# Supplementary Note: Sequence Changes in a Nanobody Against a Polymorphic Toxin Type 30 Domain-Containing Protein from Actinomycetes

Target sequence, polymorphic toxin type 30 domain-containing protein: MRALKPDPNGGAQKGIEYKRKDPETGNTVRLRVHDKDGTAPEGSNAANGDVYRISIGGRYQDEAGNLYHRQVHNPNSPNYNAAAANRTHIPWPSQHPLPY

Starting nanobody, the first parent sequence: QVQLVESGGGLAQAGGSLRLSCAASGRTSDIVMMAWFRQPPGKEREFVAAGSVESDKSYYADSVKGRFTISRDNAKNTVYLQMNSLKPEDTAVYYCAALEFLFGGVPKVYFYWGQGTQVTVSS

Modelled complex:
């Protein structure tokens, strides 16, 4: 577990990362949880509240289990996909434990 | 699955102390955090304290900082809430919660809640 650094440009200010290696696949599996990101696109999950992301070997998972490229959120990448980037930022349920 | 059972609630006088316990059972190896929430009469459930299973980090609501201490006995899969300097506004049903992160297979986040224990603080 590690604390995520506050974003000096007005993004997420609180967050935490958990990671372990999956012994079956050798992939690093990560959970990142962070508060509202003021730099995220208007109307996105990350702009609206606390969110989490799960990554497997660097690829991001949506709620259905689909995996997307590590650059899915980067507008300068050929792998950019705004809808998938939003789906991989999964809203943290209200009134539930926050790890920060 | 994970089951959480709270105990240690009851009546206290203002300025007094209580110690709550929460025992976790079942599939507990992937719990990454345990927490306490409370629901005052007529109000929504609110955060009280959280402790990381993987570190010594603890987090507290401002209203309880300096008065309440969360601790964990990893051998017993039990988390505690030591409540000192109790106030009437601490009256609530206290709930234990756990965050599980499954890292293997299809990774997933799960939340578990206990049934709650009543704490009543009289003036």
């Amino acid at each position: 577990m590690r604390a995520l650094k506050p974003d000096p440009n007005g993004g997420a200010q609180k967050g935490i990362e958990y990671k372990r290696k999956d012994p079956e696949t050798g992939n690093t599996v990560r959970l990142r949880v962070h508060d509202k990101d003021g730099t995220a696109p208007e109307g996105s999950n990350a702009a609206n509240g606390d969110v989490y992301r799960i990554s497997i070997g660097g690829r991001y998972q949506d709620e259905a289990g689909n995996l997307y490229h590590r650059q899915v959120h980067n507008p300068n990448s050929p792998n950019y996909n705004a809808a998938a980037a939003n789906r991989t930022h999964i809203p943290w349920p209200s009134q539930h434990p926050l790890p920060y | 699955q994970v089951q959480l059972v709270e105990s240690g609630g009851g009546l206290a006088q203002a300025g007094g102390s209580l110690r709550l316990s929460c025992a976790a059972s079942g599939r507990t190896s992937d719990i990454v955090m345990m927490a306490w929430f409370r629901q005052p009469p007529g109000k929504e459930r609110e955060f009280v304290a959280a402790g990381s299973v993987e570190s010594d980090k603890s987090y507290y609501a401002d209203s309880v900082k300096g008065r309440f201490t969360i601790s964990r006995d990893n051998a017993k899969n039990t988390v505690y809430l030591q409540m000192n300097s109790l106030k009437p506004e601490d009256t609530a049903v206290y709930y234990c919660a756990a965050l599980e992160f499954l890292f293997g297979g299809v990774p997933k986040v799960y939340f578990y809640w206990g049934q709650g224990t009543q704490v009543t603080v009289s003036s």

The structures and the effects described here are both computed: a structure prediction model, not an assay, stands behind every statement that a change helps or hurts. Residues are numbered sequentially along each chain.

## 1. Ser52 to Trp, Glu54 to Ile, Lys57 to Arg, Phe111 to Trp

The first three substitutions lie in CDR2, near the target's N-terminus. In the parent sequence, binder Ser52 and Lys57 rest against target Met1, and the Glu54 side chain hydrogen-bonds to the Met1 backbone. The fourth is in CDR3, where Phe111 sits among target Trp92, Pro93, His96 and Pro97.

Predicted binding is essentially unchanged, and the parent sequence stays as it is. Trp52 touches Met1 and Ile16, Ile54 touches Met1 and Tyr18, and Arg57 remains on Met1. Trp111 gives up Pro93 but hydrogen-bonds to the Pro97 backbone. The added nonpolar contacts possibly offset the hydrogen bond lost with Glu54.

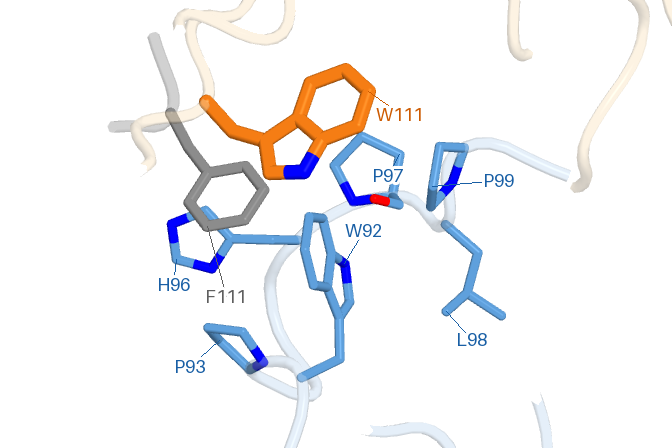
Phe111 to Trp beside target Trp92, Pro93, His96 and Pro97, with the old side chain in gray, the new one in orange and the target's residues in blue. The close-ups each come from a single predicted structure, whose polar contacts are dashed; the description keeps to bonds found in a majority of the models.

## 2. Ser52 to Gly, Glu54 to Trp, Ala97 to Leu

This round returns to Ser52 and Glu54, with the same Met1 contacts as before, and adds Ala97, a small CDR3 residue resting on target Pro97.

The combination is computed to be unfavorable, so none of it is carried forward. Gly52 has only marginal contact with Met1, Trp54 lies on target Arg20, and Leu97 has no lasting contact with the target. Binder Phe111 also loses Pro97, although Met33 and Leu99 both gain Tyr18. A likely contributor is that glycine, having no side chain, gives up most of the Met1 contact.

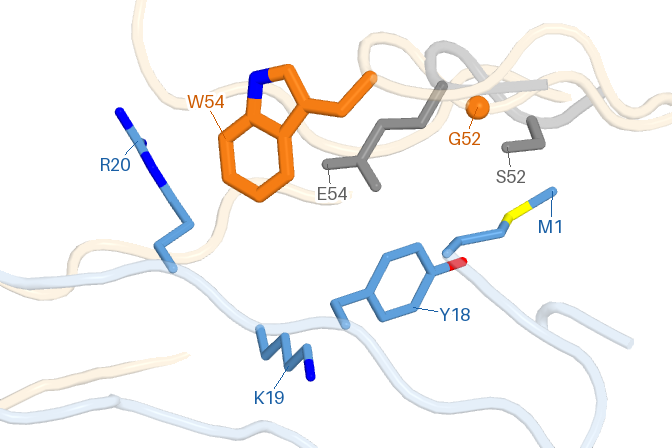
Glu54 to Trp and Ser52 to Gly, with target Met1, Tyr18, Lys19 and Arg20.

## 3. Lys57 to Ser, Val106 to Tyr

Lys57 in CDR2 lies along target Met1. Val106, in CDR3, makes only slight contact with target Gln61.

This round is computed to be favorable, and both substitutions enter the parent sequence. Ser57 stays on Met1 and its side chain hydrogen-bonds to the Met1 backbone, whereas Tyr106 finds no stable partner. The binder also shifts on the target: Asp30 and Val32 now touch Arg20 and Met33 touches Tyr18, while Pro107 leaves Val29, Ile54 and Ile56. The small polar serine may suit the Met1 backbone, but with the whole pose moving, the gain cannot be assigned to either substitution.

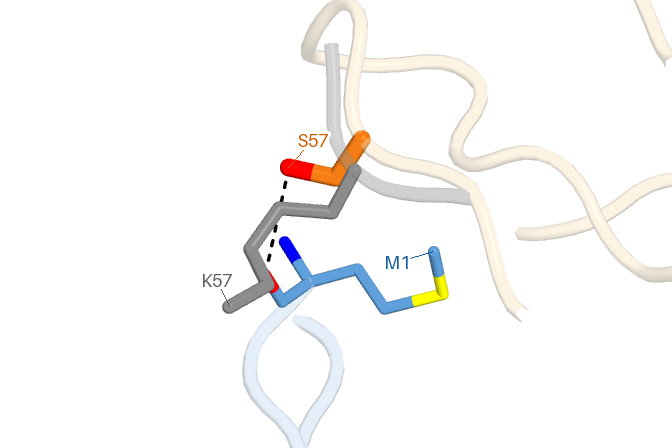
Lys57 to Ser near target Met1, with the old binder laid onto the new pose.

## 4. Val32 to Leu, Glu54 to Asp, Phe101 to Ile

In the shifted pose, Val32 of CDR1 touches target Tyr18 and Arg20, and Glu54 of CDR2 lies against Lys19 and Arg20. Phe101 of CDR3 covers Arg20, Val29, Arg30, Leu31 and Ile54, and its backbone hydrogen-bonds to Arg20.

Predicted binding is much stronger, and all three substitutions are kept. Leu32 reaches Tyr18, Lys19, Arg20 and Leu31. Asp54 forms a salt bridge with Lys19. Ile101 keeps only Ile54 from the broad Phe101 contact, while the Asp30 backbone now hydrogen-bonds to Arg20. Elsewhere, Phe47 gains Pro99 and Ala50 gains Tyr18, but Ser57 loses its hydrogen bond to Met1. The new charge pair at Lys19 is a plausible source of the improvement, though the round does not separate it from the other two changes.

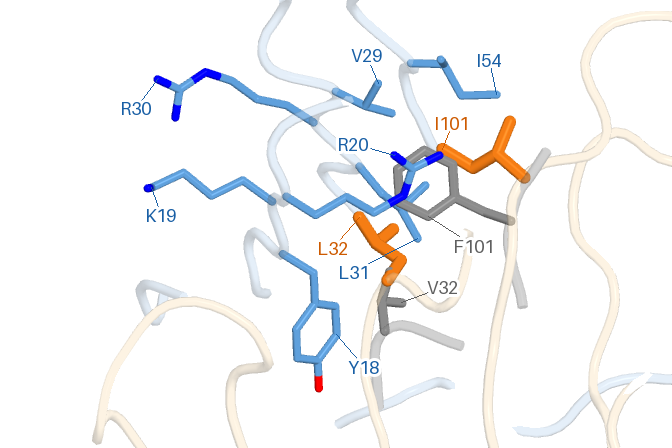
Phe101 to Ile and Val32 to Leu, with target Tyr18, Lys19, Arg20, Leu31 and Ile54 among the residues shown.

## 5. Ser58 to Leu, Tyr59 to Phe, Leu99 to Ile, Tyr106 to Trp

Ser58 is at the edge of CDR2 with little contact to Met1. Its neighbor Tyr59 lies on target Ala3, Ile16 and Tyr100. In CDR3, Leu99 touches Leu31 and Tyr106 now lies against Glu63.

Predicted binding is much weaker, and the parent sequence is retained. Yet the contacts look largely intact: Leu58 is as peripheral as serine was, Phe59 keeps its partners and adds Met1, and Trp106 adds Ala64. Ile99 exchanges Leu31 for Pro99, and Val109 loses Pro93. These modest changes do not explain so large a drop.

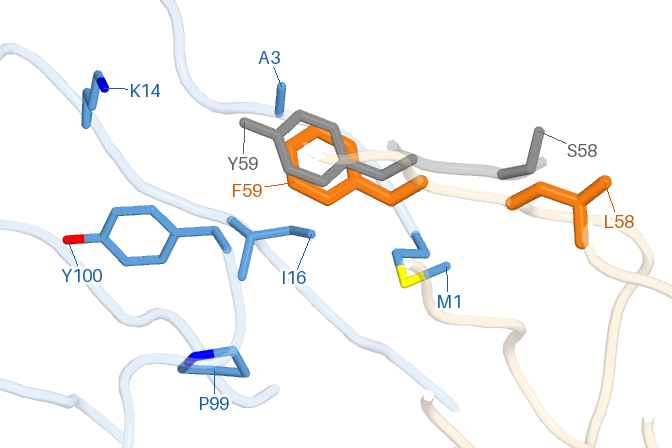
Tyr59 to Phe and Ser58 to Leu, with target Met1, Ala3, Ile16 and Tyr100 among the residues shown.

## 6. Asp30 to Ser, Leu32 to Tyr, Lys108 to Glu

Two of these positions are in CDR1. Asp30 holds target Arg20 through a salt bridge and a backbone hydrogen bond, and Leu32 spans Tyr18, Lys19, Arg20 and Leu31. In CDR3, Lys108 lies against Tyr52, Ile54 and Glu63.

The set is computed to be unfavorable and is dropped. Ser30 only grazes Arg20, although the backbones of neighboring Ser29 and Ile31 now hydrogen-bond to it. Tyr32 touches Lys19, Arg20 and Val29, losing Tyr18 and Leu31. Glu108 has no stable contact, and Tyr106 leaves Glu63. Losing the negative charge opposite Arg20 probably contributes, since serine cannot replace that salt bridge.

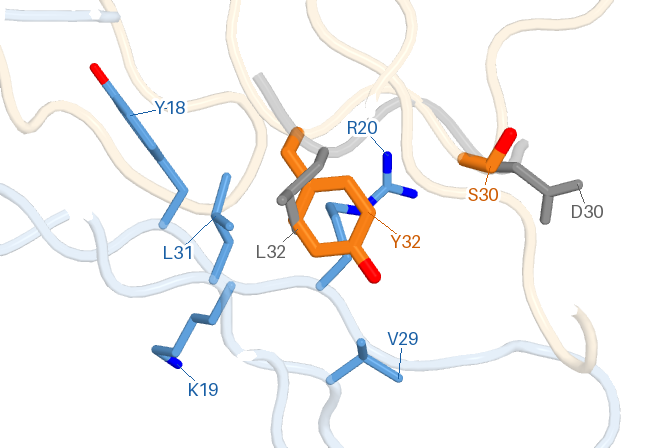
Leu32 to Tyr and Asp30 to Ser, with target Tyr18, Lys19, Arg20, Val29 and Leu31.

## 7. Leu99 to His, Phe103 to Tyr, Lys108 to Met

All three substitutions are in CDR3. Leu99 touches target Leu31, Phe103 sits on Val29, Ile54, Ile56 and Gln61, and Lys108 lies on Tyr52, Ile54 and Glu63.

Predicted binding is much weaker, and the parent sequence stands. The model does not settle on a reliable arrangement for this variant, so there are no new contacts to interpret and no basis for saying which change does the damage.

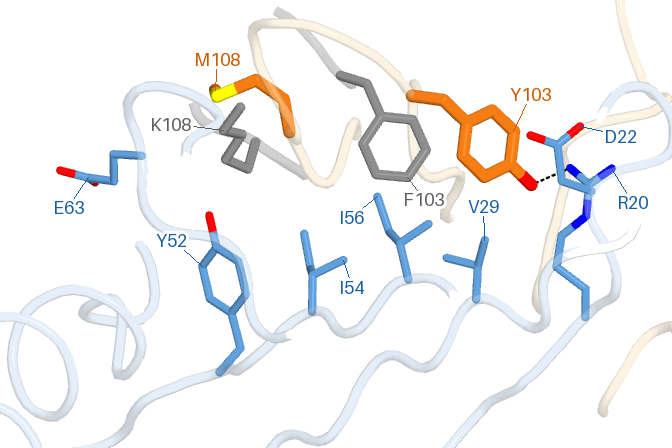
Phe103 to Tyr and Lys108 to Met, with target Val29, Tyr52, Ile54, Ile56 and Glu63 among the residues shown.

## 8. Phe103 to Glu, Lys108 to Gln

The same two CDR3 positions change again, from the same starting contacts: Phe103 on a largely nonpolar patch, Lys108 beside Tyr52, Ile54 and Glu63.

The computed effect is close to neutral, and neither substitution is adopted. Glu103 keeps only Ile56 and comes near target Asp22, which is also negative. Gln108 stays on Ile54, hydrogen-bonds to Tyr52 and, through its side chain, to the Asp62 backbone. The polar contacts of Gln108 may compensate for what is lost at position 103.

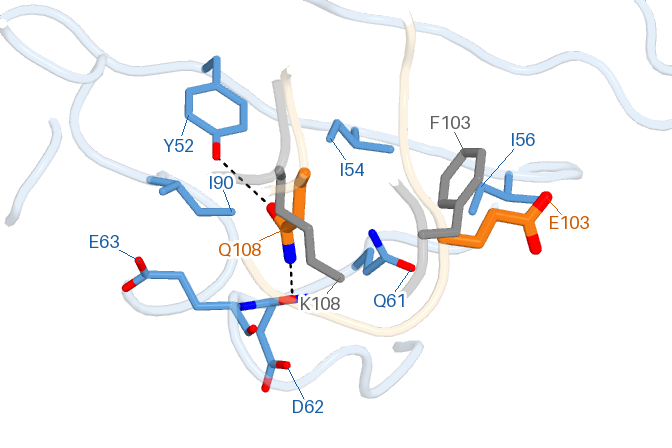
Lys108 to Gln and Phe103 to Glu, with target Tyr52, Ile54, Ile56, Gln61 and Asp62 among the residues shown.

## 9. Leu32 to Tyr, Ser58 to Thr, Ile101 to Leu, Tyr106 to Ile

Leu32 is the CDR1 residue spanning target Tyr18 through Arg20 and Leu31. Ser58 stays at the margin near Met1, Ile101 contacts Ile54, and Tyr106 contacts Glu63.

This combination is computed to be strongly unfavorable, and nothing from it is kept. No dependable pose emerges, so the new side chains cannot be placed and the cause remains open among the four changes.

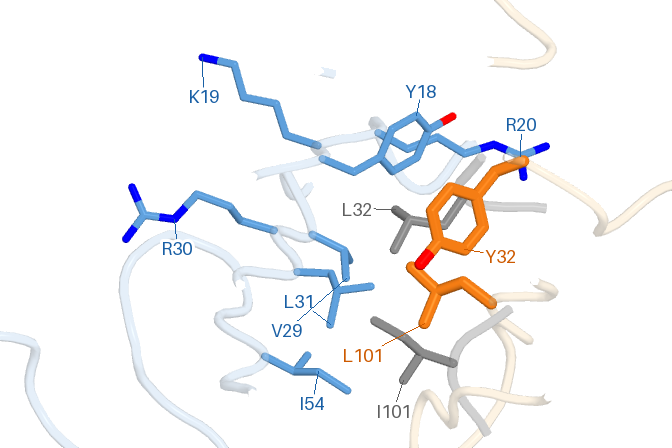
Leu32 to Tyr and Ile101 to Leu, with target Tyr18, Lys19, Arg20, Leu31 and Ile54 among the residues shown.

## 10. Leu32 to Ala, Asp54 to Tyr

Here the CDR1 leucine, with its contacts to Tyr18, Lys19, Arg20 and Leu31, is cut back to a methyl group. The CDR2 aspartate paired with Lys19 becomes a bulky, uncharged aromatic residue.

Predicted binding falls sharply, and the parent sequence is unchanged. The predicted complex is too uncertain to read for contacts. Tyrosine cannot form the salt bridge that Asp54 makes with Lys19, which may matter, but the alanine could be equally responsible.

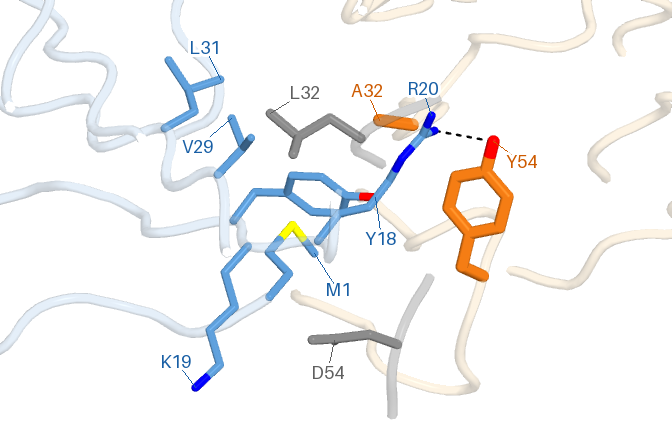
Leu32 to Ala and Asp54 to Tyr, with target Tyr18, Lys19, Arg20 and Leu31 among the residues shown.

## 11. Leu32 to Phe, Met33 to Thr, Ser52 to Tyr

Leu32 changes once more, this time with its neighbor Met33, which rests on target Tyr18, and with Ser52 of CDR2, which rests on Met1.

The round is computed to be highly unfavorable and leaves the parent sequence as it was. Again the model offers no firm placement of the binder, so its contacts give no explanation.

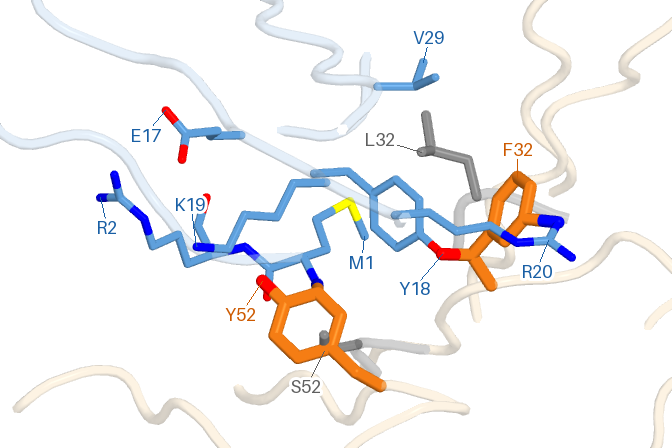
Leu32 to Phe and Ser52 to Tyr, with target Met1, Tyr18, Lys19 and Arg20 among the residues shown.

## 12. Phe103 to Tyr, Tyr106 to His, Pro107 to Tyr, Val109 to Leu

Four CDR3 positions change together. Phe103 covers target Val29, Ile54, Ile56 and Gln61, and Tyr106 touches Glu63. Pro107 has no stable contact, and Val109 lies on Tyr52, Trp92 and Pro93.

Predicted binding is stronger, and all four substitutions join the parent sequence. Tyr103 actually loses its steady contacts. His106, however, touches Gln61, Ala64 and Gly65, and its side chain hydrogen-bonds to the Glu63 backbone. Tyr107 reaches Ile56 while its backbone hydrogen-bonds to Gln61. Leu109 exchanges Pro93 for Leu31. The new contacts at 106 and 107 plausibly outweigh the loss at 103, though no single change can be credited.

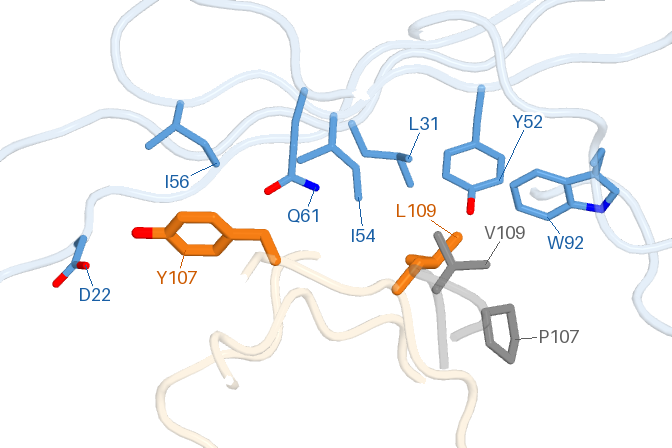
Val109 to Leu and Pro107 to Tyr, with target Leu31, Tyr52, Ile56, Gln61 and Trp92 among the residues shown.

## 13. Leu32 to Tyr, Asp54 to Arg

Both positions face the target's basic pair, Lys19 and Arg20: Leu32 by contact with each, Asp54 through its salt bridge with Lys19.

The pair is computed to be strongly unfavorable, and the parent sequence holds. Arg54 now lies against Arg20, placing two positive charges close together. Tyr32 touches Tyr18, Arg20 and Val29, with a backbone hydrogen bond to Tyr18, while Asp30 loses its own backbone hydrogen bond to Arg20. Charge repulsion at position 54 is a likely contributor.

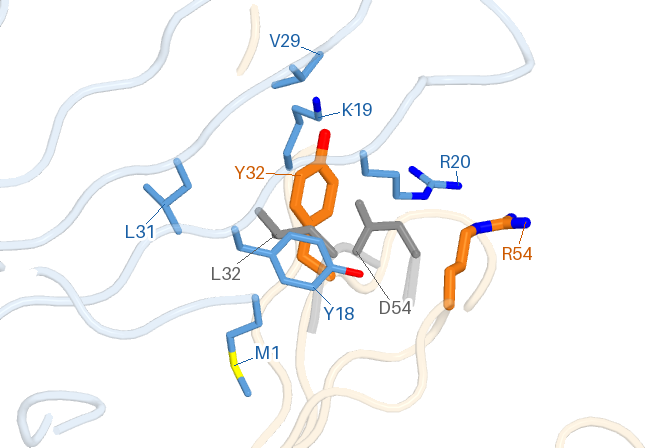
Leu32 to Tyr and Asp54 to Arg, with target Tyr18, Lys19, Arg20 and Val29 among the residues shown.

## 14. Met33 to Ala, Ser57 to Lys

Met33 of CDR1 rests on target Tyr18. Ser57 of CDR2 now has only faint contact with Met1, and this round restores the lysine of the starting sequence there.

Predicted binding is weaker, and both substitutions are discarded. Ala33 still touches Tyr18, and Lys57 remains peripheral. The clearer change is at unmutated Asp54, which gives up its salt bridge with Lys19 for a side-chain hydrogen bond to the Met1 backbone. Loss of that charge pair may account for part of the decline.

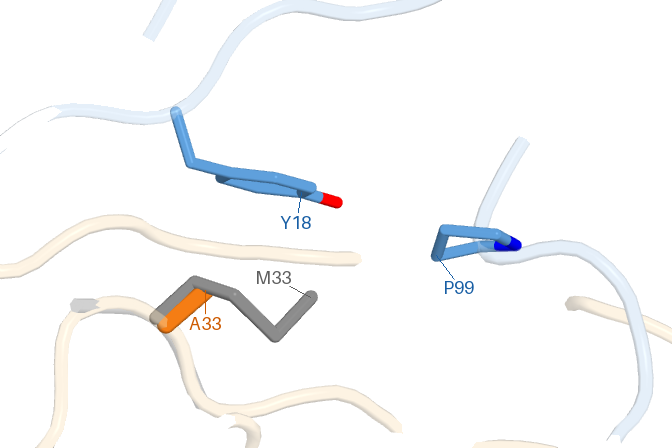
Met33 to Ala, with target Tyr18 and Pro99.

## 15. Ser29 to Arg, Ser55 to Gly, Leu109 to Ile

Ser29 in CDR1 and Ser55 in CDR2 make only minor contact, with Arg20 and Met1 respectively. Leu109 in CDR3 is well engaged with target Leu31, Tyr52 and Trp92.

The set is computed to be unfavorable and goes no further. Arg29 gains a salt bridge with target Glu24, Gly55 has no steady contact, and Ile109 keeps exactly the partners of leucine. Meanwhile, Asp30 loses its backbone hydrogen bond to and packing against Arg20, and Ser52 leaves Met1. The new charge pair perhaps costs more at Arg20 than it returns.

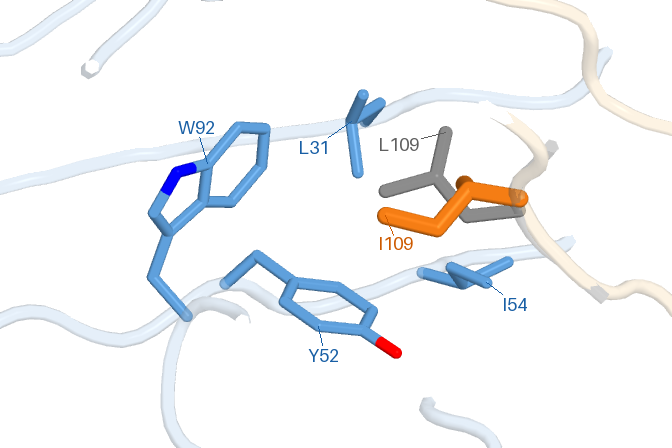
Leu109 to Ile, with target Leu31, Tyr52, Ile54 and Trp92.

## 16. Asp54 to His, Tyr59 to Arg

Both substitutions are in CDR2. Asp54 pairs with target Lys19, and Tyr59 lies on Ala3, Ile16 and Tyr100.

Predicted binding is weaker, so the parent sequence remains. His54 has no stable contact, and Arg59 keeps only a slight touch on Ile16. The binder shifts, and Ala50 loses Tyr18, Phe37 loses Leu98 and the Asp30 backbone loses Arg20; Tyr107 gains a hydrogen bond to Thr25. Removing the negative charge opposite Lys19 probably contributes.

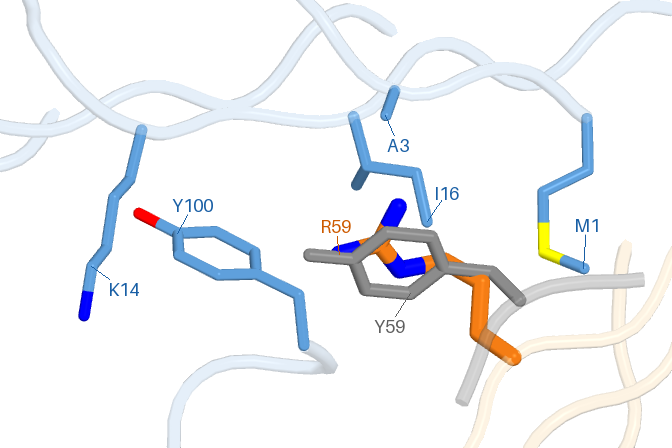
Tyr59 to Arg, with target Ala3, Ile16 and Tyr100 among the residues shown.

## 17. Asp30 to Tyr, Ser57 to Trp, Ser58 to Tyr, Tyr107 to Ser

Asp30 holds target Arg20 by salt bridge, packing and backbone hydrogen bond. Ser57 and Ser58 sit lightly near Met1. Tyr107 touches Ile56 and hydrogen-bonds to Gln61 through its backbone.

The combination is computed to be unfavorable, and the parent sequence is kept. Tyr30 turns to Pro23 and Glu24, Trp57 gains Arg2, Ala3 and Ile16, and Tyr58 finds no stable contact. Ser107 leaves Ile56 for hydrogen bonds with Asp62 and Glu63. The loss of the Asp30 charge opposite Arg20 is a reasonable partial explanation.

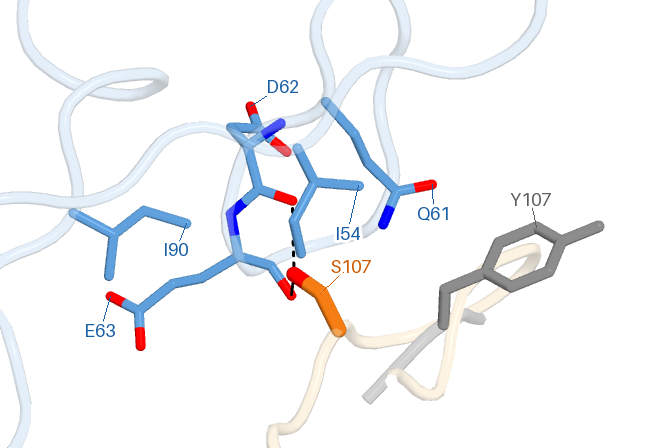
Tyr107 to Ser, with target Ile54, Gln61, Asp62 and Glu63 among the residues shown and the old binder laid onto the new pose.

## Final sequence

The best design overall is the parent sequence established in round 12, whose predicted binding is much stronger than that of the starting nanobody: QVQLVESGGGLAQAGGSLRLSCAASGRTSDILMMAWFRQPPGKEREFVAAGSVDSDSSYYADSVKGRFTISRDNAKNTVYLQMNSLKPEDTAVYYCAALEILYGGHYKLYFYWGQGTQVTVSS

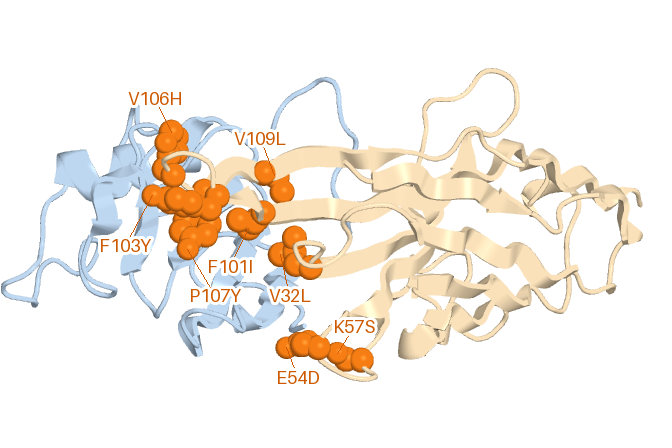
The whole final complex, with the target in pale blue, the binder in pale orange and the side chains that differ from the start as orange spheres.

## What this target wants from a binder

Every round combines substitutions, so these lessons describe what the predictions favor, not proven single-residue effects.

The clearest theme is charge. Target Lys19 and Arg20 favor acidic partners: Asp54 for the first, Asp30 for the second. Replacements for either aspartate appear only in unfavorable rounds, and arginine at 54 is especially suspect because it meets Arg20.

Between them, position 32 favors leucine. Tyrosine, phenylalanine and alanine there all accompany weaker predictions. Met33 and Tyr59 are also best left alone on present evidence, against Tyr18 and against the Ala3, Ile16 and Tyr100 surface. Near Met1, small serines at 52 and 57 serve well. Larger residues there were neutral at best, and glycine at 52 accompanied a loss.

In CDR3, the predictions favor isoleucine at 101, histidine at 106, tyrosine at 107 and leucine at 109, covering a surface from Leu31 and Ile54 to Gly65 and Trp92. Shape may matter at 109, since isoleucine keeps the same contacts in a weaker combination. Position 103 is unresolved: tyrosine appears in both a favorable and a strongly unfavorable round. At 108, glutamine is tolerated in a neutral round, while glutamate and methionine appear only in unfavorable ones. An aromatic residue at 111 suits the Trp92 to Pro97 region, where phenylalanine and tryptophan look similar.

Above all, the predictions warn against trading the aspartate contacts with Lys19 and Arg20 for new contacts at the edge of the interface.